The target, a VirE N-terminal domain protein from unclassified Bacteroidales: METSTITKSKSKAVQSEYKRHPSGEYTANDMIGAWEKGYKEGREYILGDISKINDLANSALYVMQEFHADVLSKNGCKRVFLKVHPKSARFIVALDCDVYFDDKRCDPIYAGVSKIAKEHPICITFMPFEREDGINYAALDADGYVKII

The starting nanobody: QVQLQESGGGLVQAGGSLRLSCAASGNIFGLHVMGWYRQAPGKERELVASINMFGRAKYADSVKGRFTISRDNAKNTVYLQMNSLKPEDTAVYYCAAWNPNFLDMLLGRPGDVDYWGQGTQVTVSS

A model of the two together, with the target as the first chain:
């Protein structure tokens, strides 16, 4: 059996091409673009890949919602960012500086993080929050983080 | 199972205010995105405001700056404060709840509603 390769013309109007992240991870924009392309073109394997990443993200949001309700909302949480890998989720939580630098106030937070890490493929890290303009949103976006709070 | 019960609708003059409440029964209120839809006669039901499980709100352009959505997870209740009401705001207002979906959040679209309230009439007279 012979395999053929189809070469596309380069004369088309310029459009943004969608590229996978080098590590095989999807950024937020990659996920949007892949879903739209997969849906419009009827490519089931693309939709399947996006569905798996979406399921992981939703499961992680479920766990984080409980942690936020029980602990973070009571302990200076100001912002939450999510980055989804194929088999894990990473959160960055911005905490008021008063909490972030106070080990005793962080004790219940770290206990909750430990419990989550034992049961779920979820990594939670923290950064201090002083003011909104102290957050480097461009760097977070470039690293694949999406703001969810 | 979740059941939604609206209250606070009624008749108000233009420029007035109303506060709608939606009490959720059931055990998973904090796991849902909560929202308010409205439907005027002859129109499609439209999303007016939503608030996610972390408290972040989104609004339709037609109500931005006039309406405020909030939630009290301890009381399993979502509110819609409606200020500066216009005759165009006349509609049946429905409380709605749906499971979070990350892709829908990225796309900026509402999720598929899992639970609807019965609706409450808001009428704004000239």
């Amino acid at each position: 059996m012979e395999t053929s390769t189809i070469t596309k013309s380069k004369s088309k109007a310029v459009q943004s091409e969608y590229k996978r992240h080098p590590s095989g991870e999807y950024t937020a924009n990659d996920m949007i673009g892949a879903w739209e392309k997969g849906y419009k073109e009827g490519r089931e394997y693309i939709l399947g890949d996006i569905s798996k990443i979406n399921d992981l993200a939703n499961s992680a949001l479920y766990v984080m919602q409980e942690f936020h309700a029980d602990v973070l909302s009571k302990n200076g949480c100001k912002r939450v960012f999510l980055k989804v890998h194929p088999k894990s989720a990473r959160f960055i939580v911005a905490l008021d500086c008063d909490v972030y630098f106070d080990d005793k106030r962080c004790d219940p937070i770290y206990a909750g993080v430990s419990k989550i890490a034992k049961e779920h493929p979820i990594c939670i890290t923290f950064m201090p929050f002083e003011r909104e303009d102290g957050i480097n949103y461009a760097a977070l976006d470039a690293d694949g983080y999406v703001k969810i709070i | 199972q979740v059941q939604l019960q609206e209250s606070g609708g009624g008749l108000v003059q233009a420029g007035g205010s109303l506060r709608l409440s939606c009490a959720a029964s059931g055990n998973i209120f904090g796991l849902h995105v909560m929202g308010w839809y409205r439907q005027a006669p002859g129109k499609e039901r439209e999303l007016v405001a939503s608030i996610n499980m972390f408290g972040r709100a989104k609004y339709a352009d037609s109500v931005k700056g006039r309406f405020t959505i909030s939630r009290d997870n301890a009381k399993n209740t979502v509110y819609l404060q409606m200020n500066s009401l216009k005759p165009e705001d006349t509609a049946v207002y429905y409380c709605a709840a749906w499971n979070p979906n990350f892709l829908d959040m990225l796309l900026g679209r509402p999720g598929d509603v899992d639970y609807w309230g019965q609706g409450t009439q808001v009428t704004v007279s000239s």

The site combined helices and strands of the target. The binder's CDR3 lay across a hydrophobic surface running from target Met31 and Trp35 to Leu82, Val84 and Val146, while CDR1 and CDR2 met target Tyr62, Gln65 and the C-terminal strand. Residues are numbered sequentially along each chain, not by an antibody scheme. All structures and outcomes here were predicted by a model, and none was measured.

The first round made the replacement Leu103Thr in CDR3. Leu103 had packed against target Trp35 and Ile50, with a backbone hydrogen bond to target Asn54. Bearing this replacement, the binder was predicted to bind far less strongly than the starting design, which remained the baseline. It could not be placed reliably, perhaps because threonine is too short and polar for that oily patch.

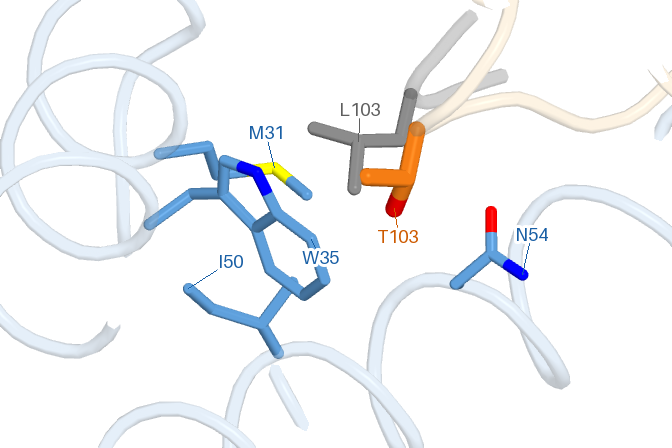
Leu103Thr beside target Met31, Trp35, Ile50 and Asn54, with the old side chain gray, the new one orange and target residues blue. These views use one predicted model apiece and draw its polar contacts as dashes; some don't hold up in repeat predictions, and the text doesn't count them.

Round two combined Gly30Ala, Phe54Leu, Phe102Leu and Leu103Glu. The backbone of Gly30 had bonded to target Gln65, Phe54 had lain against target Met64, His68 and Ile148, and Phe102 against target Leu82, Val84 and Val146, among others. The variant versus the baseline: far weaker in prediction, with no dependable pose. Shrinking two aromatic anchors and putting a charge beside target Trp35 were all plausible costs.

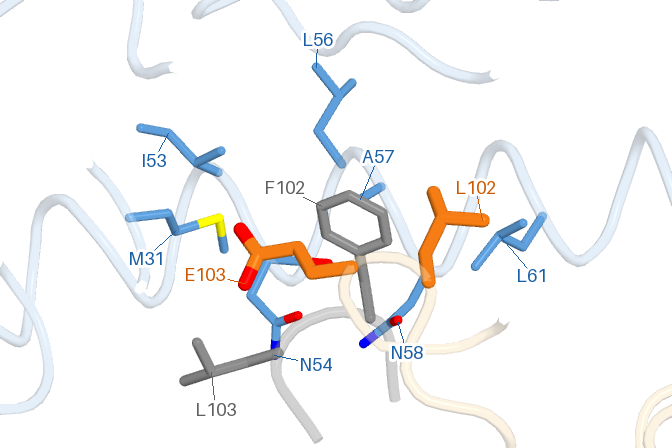
Phe102Leu and Leu103Glu, laid onto the earlier pose, near target Met31, Asn54, Ala57 and Leu61.

Round three tried Leu107Phe, where the leucine had touched target Ile32 and Trp35. The variant behaved in the model as a severely compromised binder. Its position was uncertain, so contacts offered no explanation.

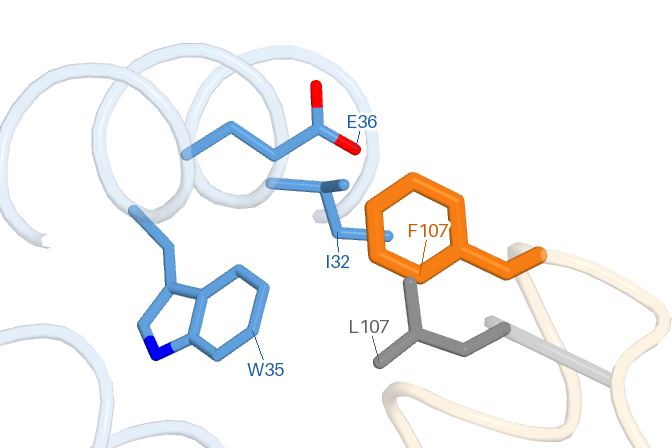
Leu107Phe with target Ile32, Trp35 and Glu36.

Round four made Leu31Arg in CDR1, where the leucine had rested on target Tyr62. With arginine there, the binder was predicted to bind more strongly, and it became the baseline. Arg31 still packed on the tyrosine, and binder Arg56 no longer sat close to the like charge of target Lys147. Arginine may have suited the spot because it can lie along an aromatic ring while keeping its charge in water.

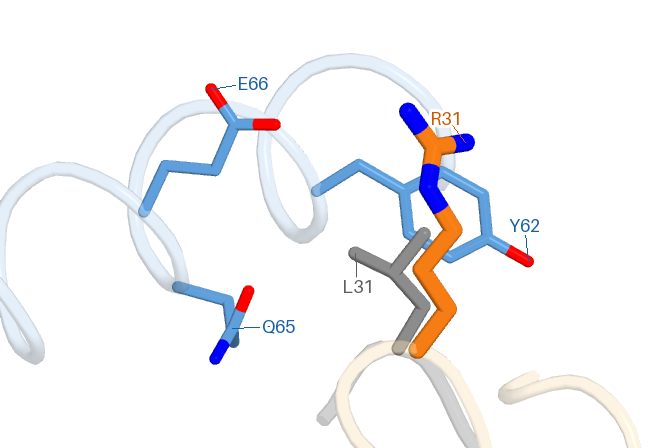
Leu31Arg with target Tyr62, Gln65 and Glu66.

Round five combined Asn99His, Asn101Gly and Leu103Pro. Asn99 had hydrogen-bonded to target Tyr62, while Asn101 and the backbone of Leu103 had bonded to target Asn54. Against the baseline, predicted binding was much weaker, and no credible pose emerged. Glycine has no side chain and proline no backbone NH, so the links to target Asn54 may have suffered.

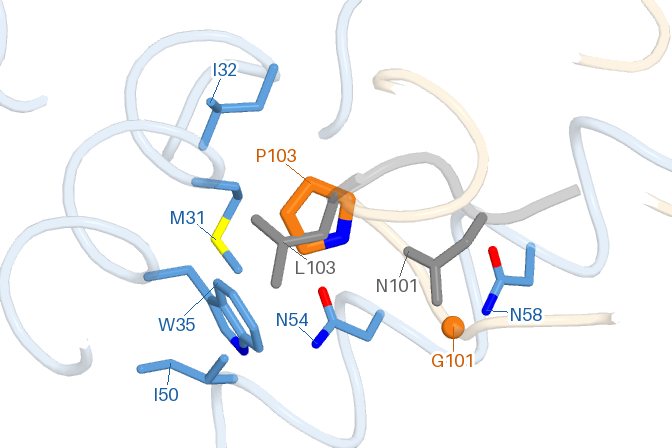
Leu103Pro and Asn101Gly near target Trp35, Ile50, Asn54 and Asn58.

Round six brought Gly30Arg, Asn52Lys, Asn99Trp and Leu106Phe. The first three positions had bonded to target Gln65, the Ile148 backbone and Tyr62 respectively, and Leu106 had nestled among target Ala28, Met31, Ile32 and Val146. This variant was modelled as a much poorer binder, without a trustworthy placement. Every new side chain was larger, so crowding was possible, though none could be singled out.

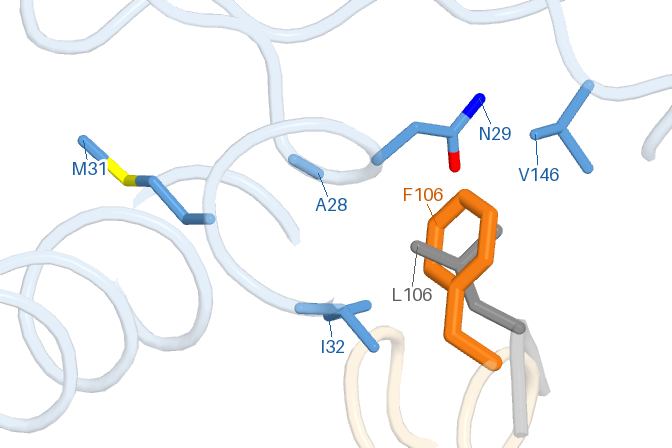
Leu106Phe with target Ala28, Met31, Ile32 and Val146.

Round seven made Leu103Phe, at the leucine lying on target Trp35 and Ile50. Carrying it, the binder was predicted to bind less strongly. The ring added contacts with target Met31, Ile53 and Asn54, but binder Asn101 lost its bond to that asparagine and binder Arg56 again approached target Lys147. In this background, those costs apparently outweighed the extra packing.

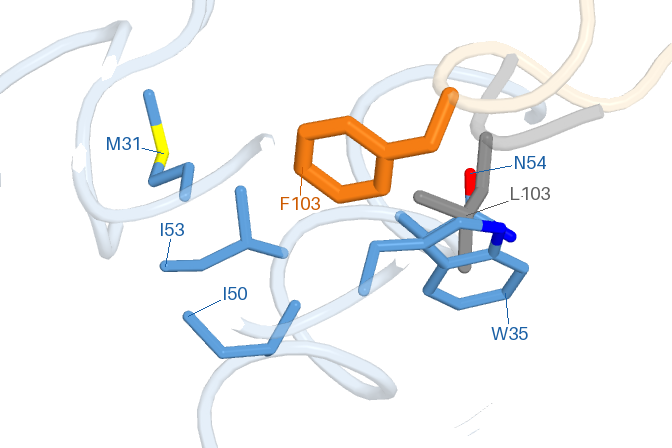
Leu103Phe with target Met31, Trp35, Ile50, Ile53 and Asn54.

Round eight made Met53Ile in CDR2, where methionine had touched target Leu61, Tyr62 and Gln65. Met53Ile versus the baseline: stronger in prediction, so it was carried forward. Isoleucine gave up target Leu61 but gained a backbone hydrogen bond to target Gln65, and the backbone of binder Arg31 bonded to target Tyr62. The stiffer, branched side chain may have settled both loops against the helix, even though binder Arg56 moved near target Lys147.

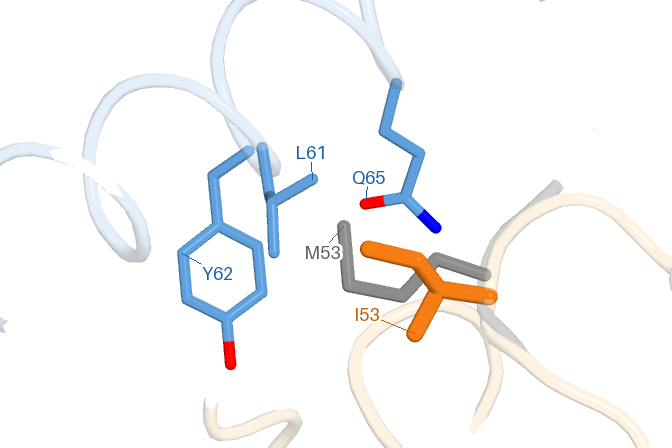
Met53Ile with target Leu61, Tyr62 and Gln65.

Round nine tried Pro100Leu in CDR3, where proline had packed on target Tyr62. The variant behaved as a compromised binder in the model. Leucine touched target Leu61 instead, and binder Ile53 lost its new backbone bond, a possible reason for the decline.

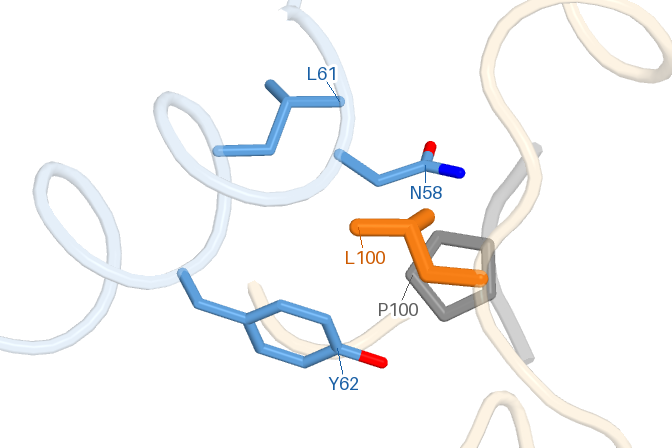
Pro100Leu with target Asn58, Leu61 and Tyr62.

Round ten combined Arg56Gln, Leu103Phe and Met105Tyr. Arg56 had bonded to the backbone of target Lys147 while sitting near its positive charge, Leu103 had touched target Trp35, and Met105 target Ile148. With all three, the binder was expected to bind more strongly and became the baseline. Gln56 removed the like-charge pairing and still touched target Ile149. Phe103 spread over target Met31, Trp35, Ile50 and Asn54, and Tyr105 bridged target Leu61 and Ile148, although several hydrogen bonds disappeared. Since Leu103Phe alone had scored as a loss, the gain probably depended on its companions or on the changed background.

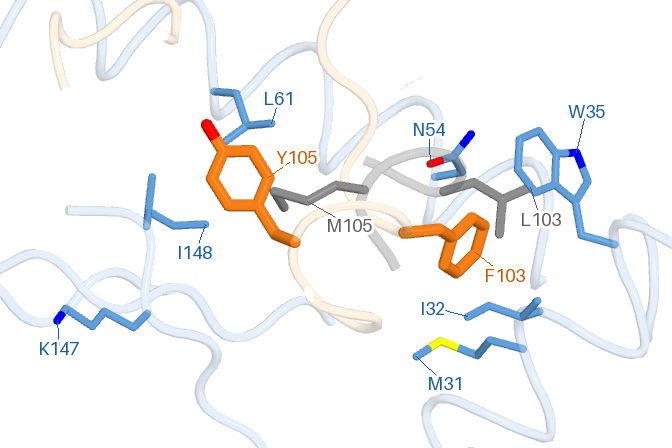
Leu103Phe and Met105Tyr near target Met31, Trp35, Leu61 and Ile148.

Round eleven made Asn99Asp, at a residue that by then only grazed target Tyr62. Relative to the baseline, computed binding was far weaker. Aspartate grazed the tyrosine too, and binder Leu106 lost target Ala28, too little to explain so large a drop. The new charge may have disturbed the loop itself.

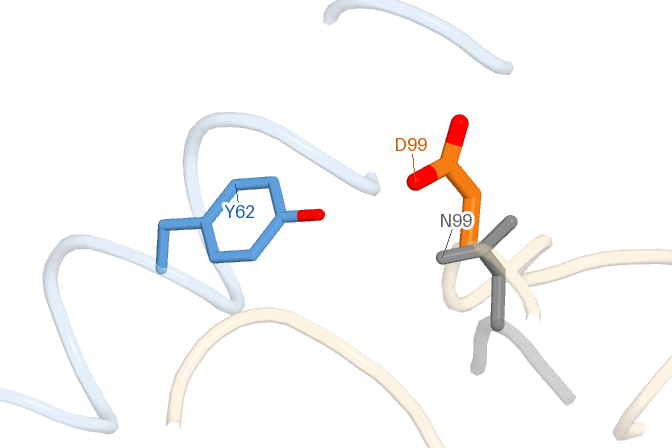
Asn99Asp with target Tyr62.

Round twelve combined Ile53Val, Phe103Trp, Tyr105Leu and Leu107Val. Ile53 had lain on target Leu61, Tyr62 and Gln65, Phe103 on the Trp35 patch, Tyr105 on target Leu61 and Ile148, and Leu107 on target Ile32. The variant was modelled as a badly compromised binder. Val53 kept only target Gln65, Trp103 missed target Trp35, Leu105 traded target Leu61 for Val146, and Val107 made no lasting contact. Hydrophobicity without the matching shape seemed insufficient.

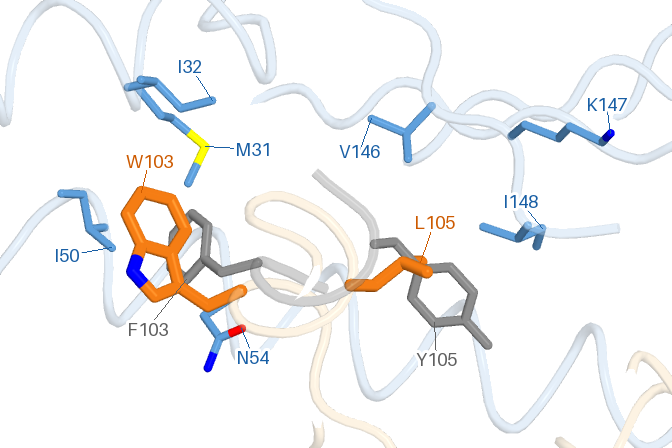
Phe103Trp and Tyr105Leu near target Met31, Ile50, Val146 and Ile148.

Round thirteen applied Pro100Leu to the current baseline, whose proline still rested on target Tyr62. The resulting binder was predicted to bind less strongly. Leucine touched target Leu61 and Tyr62, and CDR3 gained hydrogen bonds, but binder Gly30 and Ile53 both lost their backbone bonds to target Gln65. CDR3 may have gained at the other loops' expense.

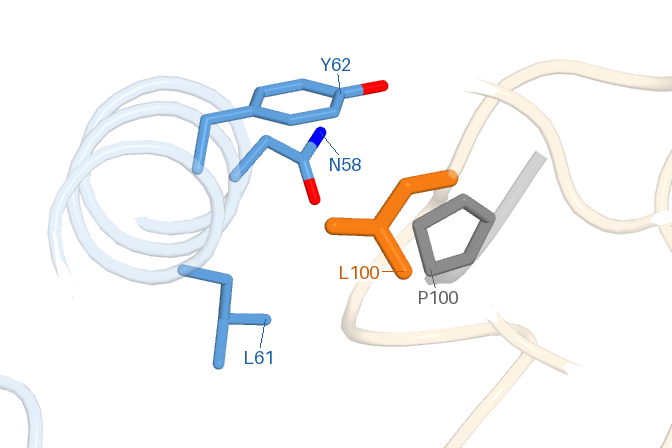
Pro100Leu on this baseline, with target Asn58, Leu61 and Tyr62.

Round fourteen brought Phe54Trp, Asn99Lys, Leu106Asp and Leu107Ile. Phe54 had sat between the target's Gln65 helix and C-terminal strand, Asn99 had brushed target Tyr62, and the leucines had covered target Ala28, Val146 and Ile32. This set versus the baseline: far weaker in prediction, with no reliable pose. Aspartate on a hydrophobic surface was one suspect among several.

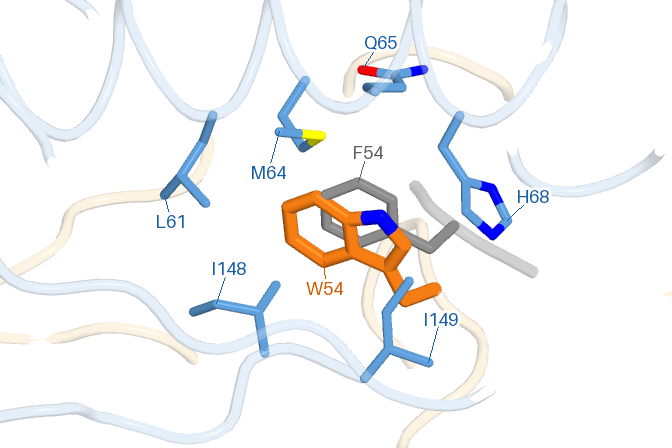
Phe54Trp with target Met64, Gln65, His68, Ile148 and Ile149.

Round fifteen combined Phe54Tyr, Pro100Leu, Phe102Tyr and Leu106Ile. The phenylalanines had occupied the hydrophobic sites by target Met64 and Val84, Pro100 had touched target Tyr62, and Leu106 target Ala28 and Val146. The variant behaved in the model as a much weaker binder. Tyr54 bonded to the target backbone but lost target His68 and Ile148, Tyr102 lost target Val146, and Ile106 lost target Ala28. New hydrogen bonds apparently did not repay the lost packing.

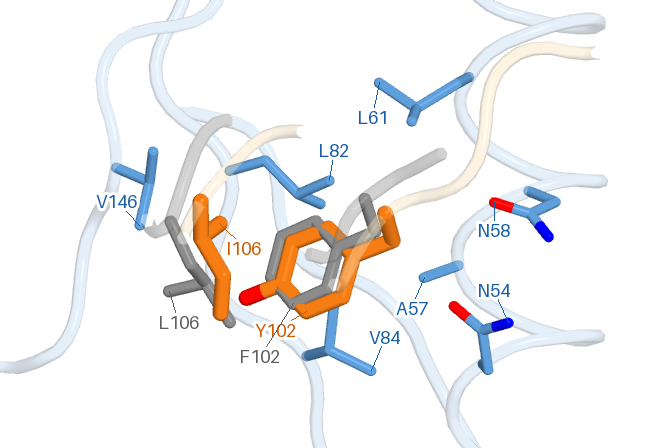
Phe102Tyr and Leu106Ile near target Ala57, Leu82, Val84 and Val146.

Round sixteen combined Ile28Asn, Gly30Lys, Val33Pro and Pro100Leu. Ile28 and Val33 had made no persistent target contact, Gly30 had bonded to target Gln65, and Pro100 had touched target Tyr62. Bearing these replacements, the binder was predicted to bind more strongly, and it became the baseline. Leu100 packed on target Asn58, Leu61 and Tyr62, with a backbone bond to Asn58. This time binder positions 30 and 53 both kept their bonds to target Gln65. Asn28 and Pro33 stayed off the target, so the CDR1 changes may have helped indirectly, by letting the loops accommodate the leucine.

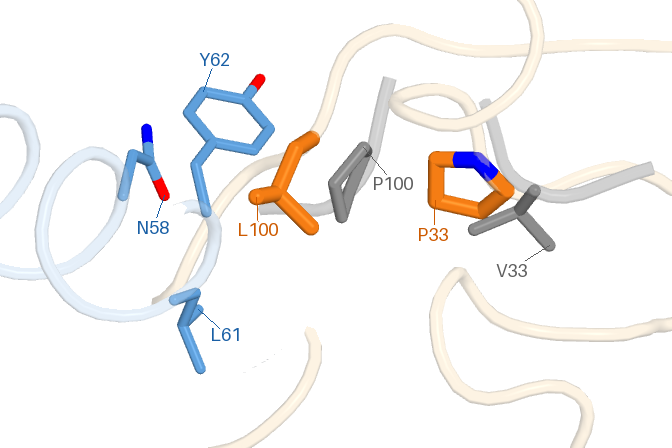
Pro100Leu and Val33Pro, with target Asn58, Leu61 and Tyr62.

Round seventeen tried Leu107Phe, with the leucine now touching only target Ile32. Leu107Phe versus the baseline: about equivalent in prediction, and not adopted. The pose shifted, the ring found no stable contact, and binder Phe103 lost target Trp35. The contacts did not explain why this was tolerated here, unlike in round three.

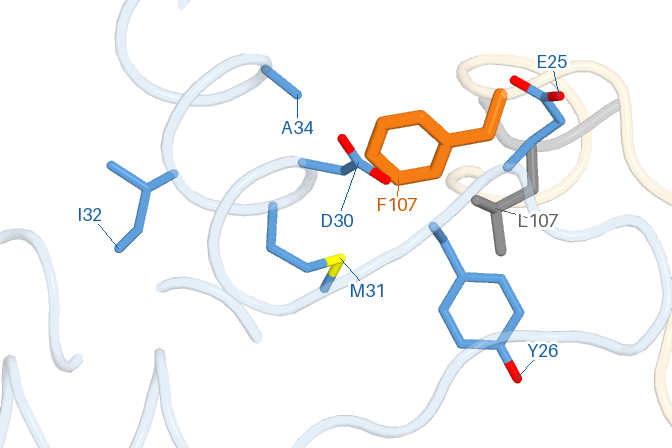
Leu107Phe near target Tyr26, Met31, Ile32 and Ala34.

Round eighteen made Leu100Lys, at the leucine packed on target Asn58, Leu61 and Tyr62. The variant was modelled as a severely compromised binder. Lysine held no contact, the pose moved, and binder Asn101 and Phe102 lost their bonds to target Asn54. A charge probably suited this largely nonpolar spot poorly.

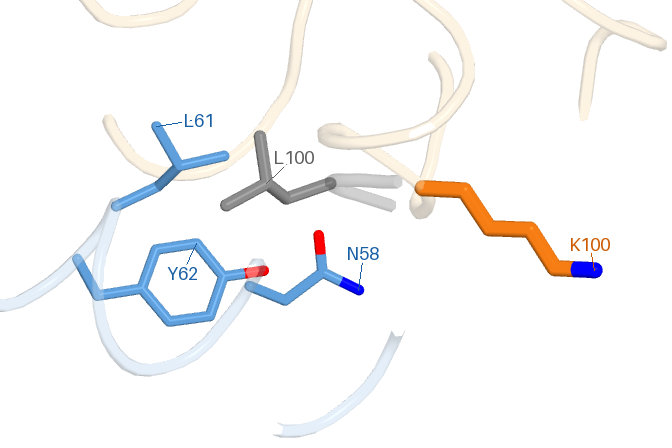
Leu100Lys with target Asn58, Leu61 and Tyr62.

The best design was that of round sixteen, with a confidently modelled interface and far stronger predicted binding than the start. It carried Ile28Asn, Gly30Lys, Leu31Arg, Val33Pro, Met53Ile, Arg56Gln, Pro100Leu, Leu103Phe and Met105Tyr.

Its sequence: QVQLQESGGGLVQAGGSLRLSCAASGNNFKRHPMGWYRQAPGKERELVASINIFGQAKYADSVKGRFTISRDNAKNTVYLQMNSLKPEDTAVYYCAAWNLNFFDYLLGRPGDVDYWGQGTQVTVSS

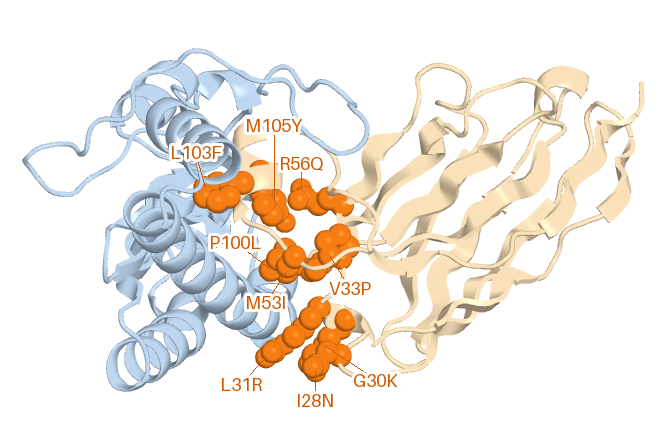
The final complex, with the target pale blue, the binder pale orange and side chains that differ from the start as orange spheres.

The predictions favored a hydrophobic CDR3, with Phe102 against target Leu82, Val84 and Val146, Phe103 on target Met31 and Trp35, Tyr105 across target Leu61 and Ile148, and leucines at 106 and 107 by target Ile32. Binder Phe54 supplied a second aromatic anchor, though it and Phe102 were only ever changed alongside other residues. Around this core, the predictions favored Arg31 on target Tyr62, Ile53 on target Gln65, and hydrogen bonds to target Asn54, Asn58 and Gln65. Neutral Gln56, Phe103, Tyr105 and Leu100 were favored only within combinations. The changes to avoid were a small polar residue at binder position 103, charges at 99 or 100, and extra packing that cost established hydrogen bonds without compensation elsewhere.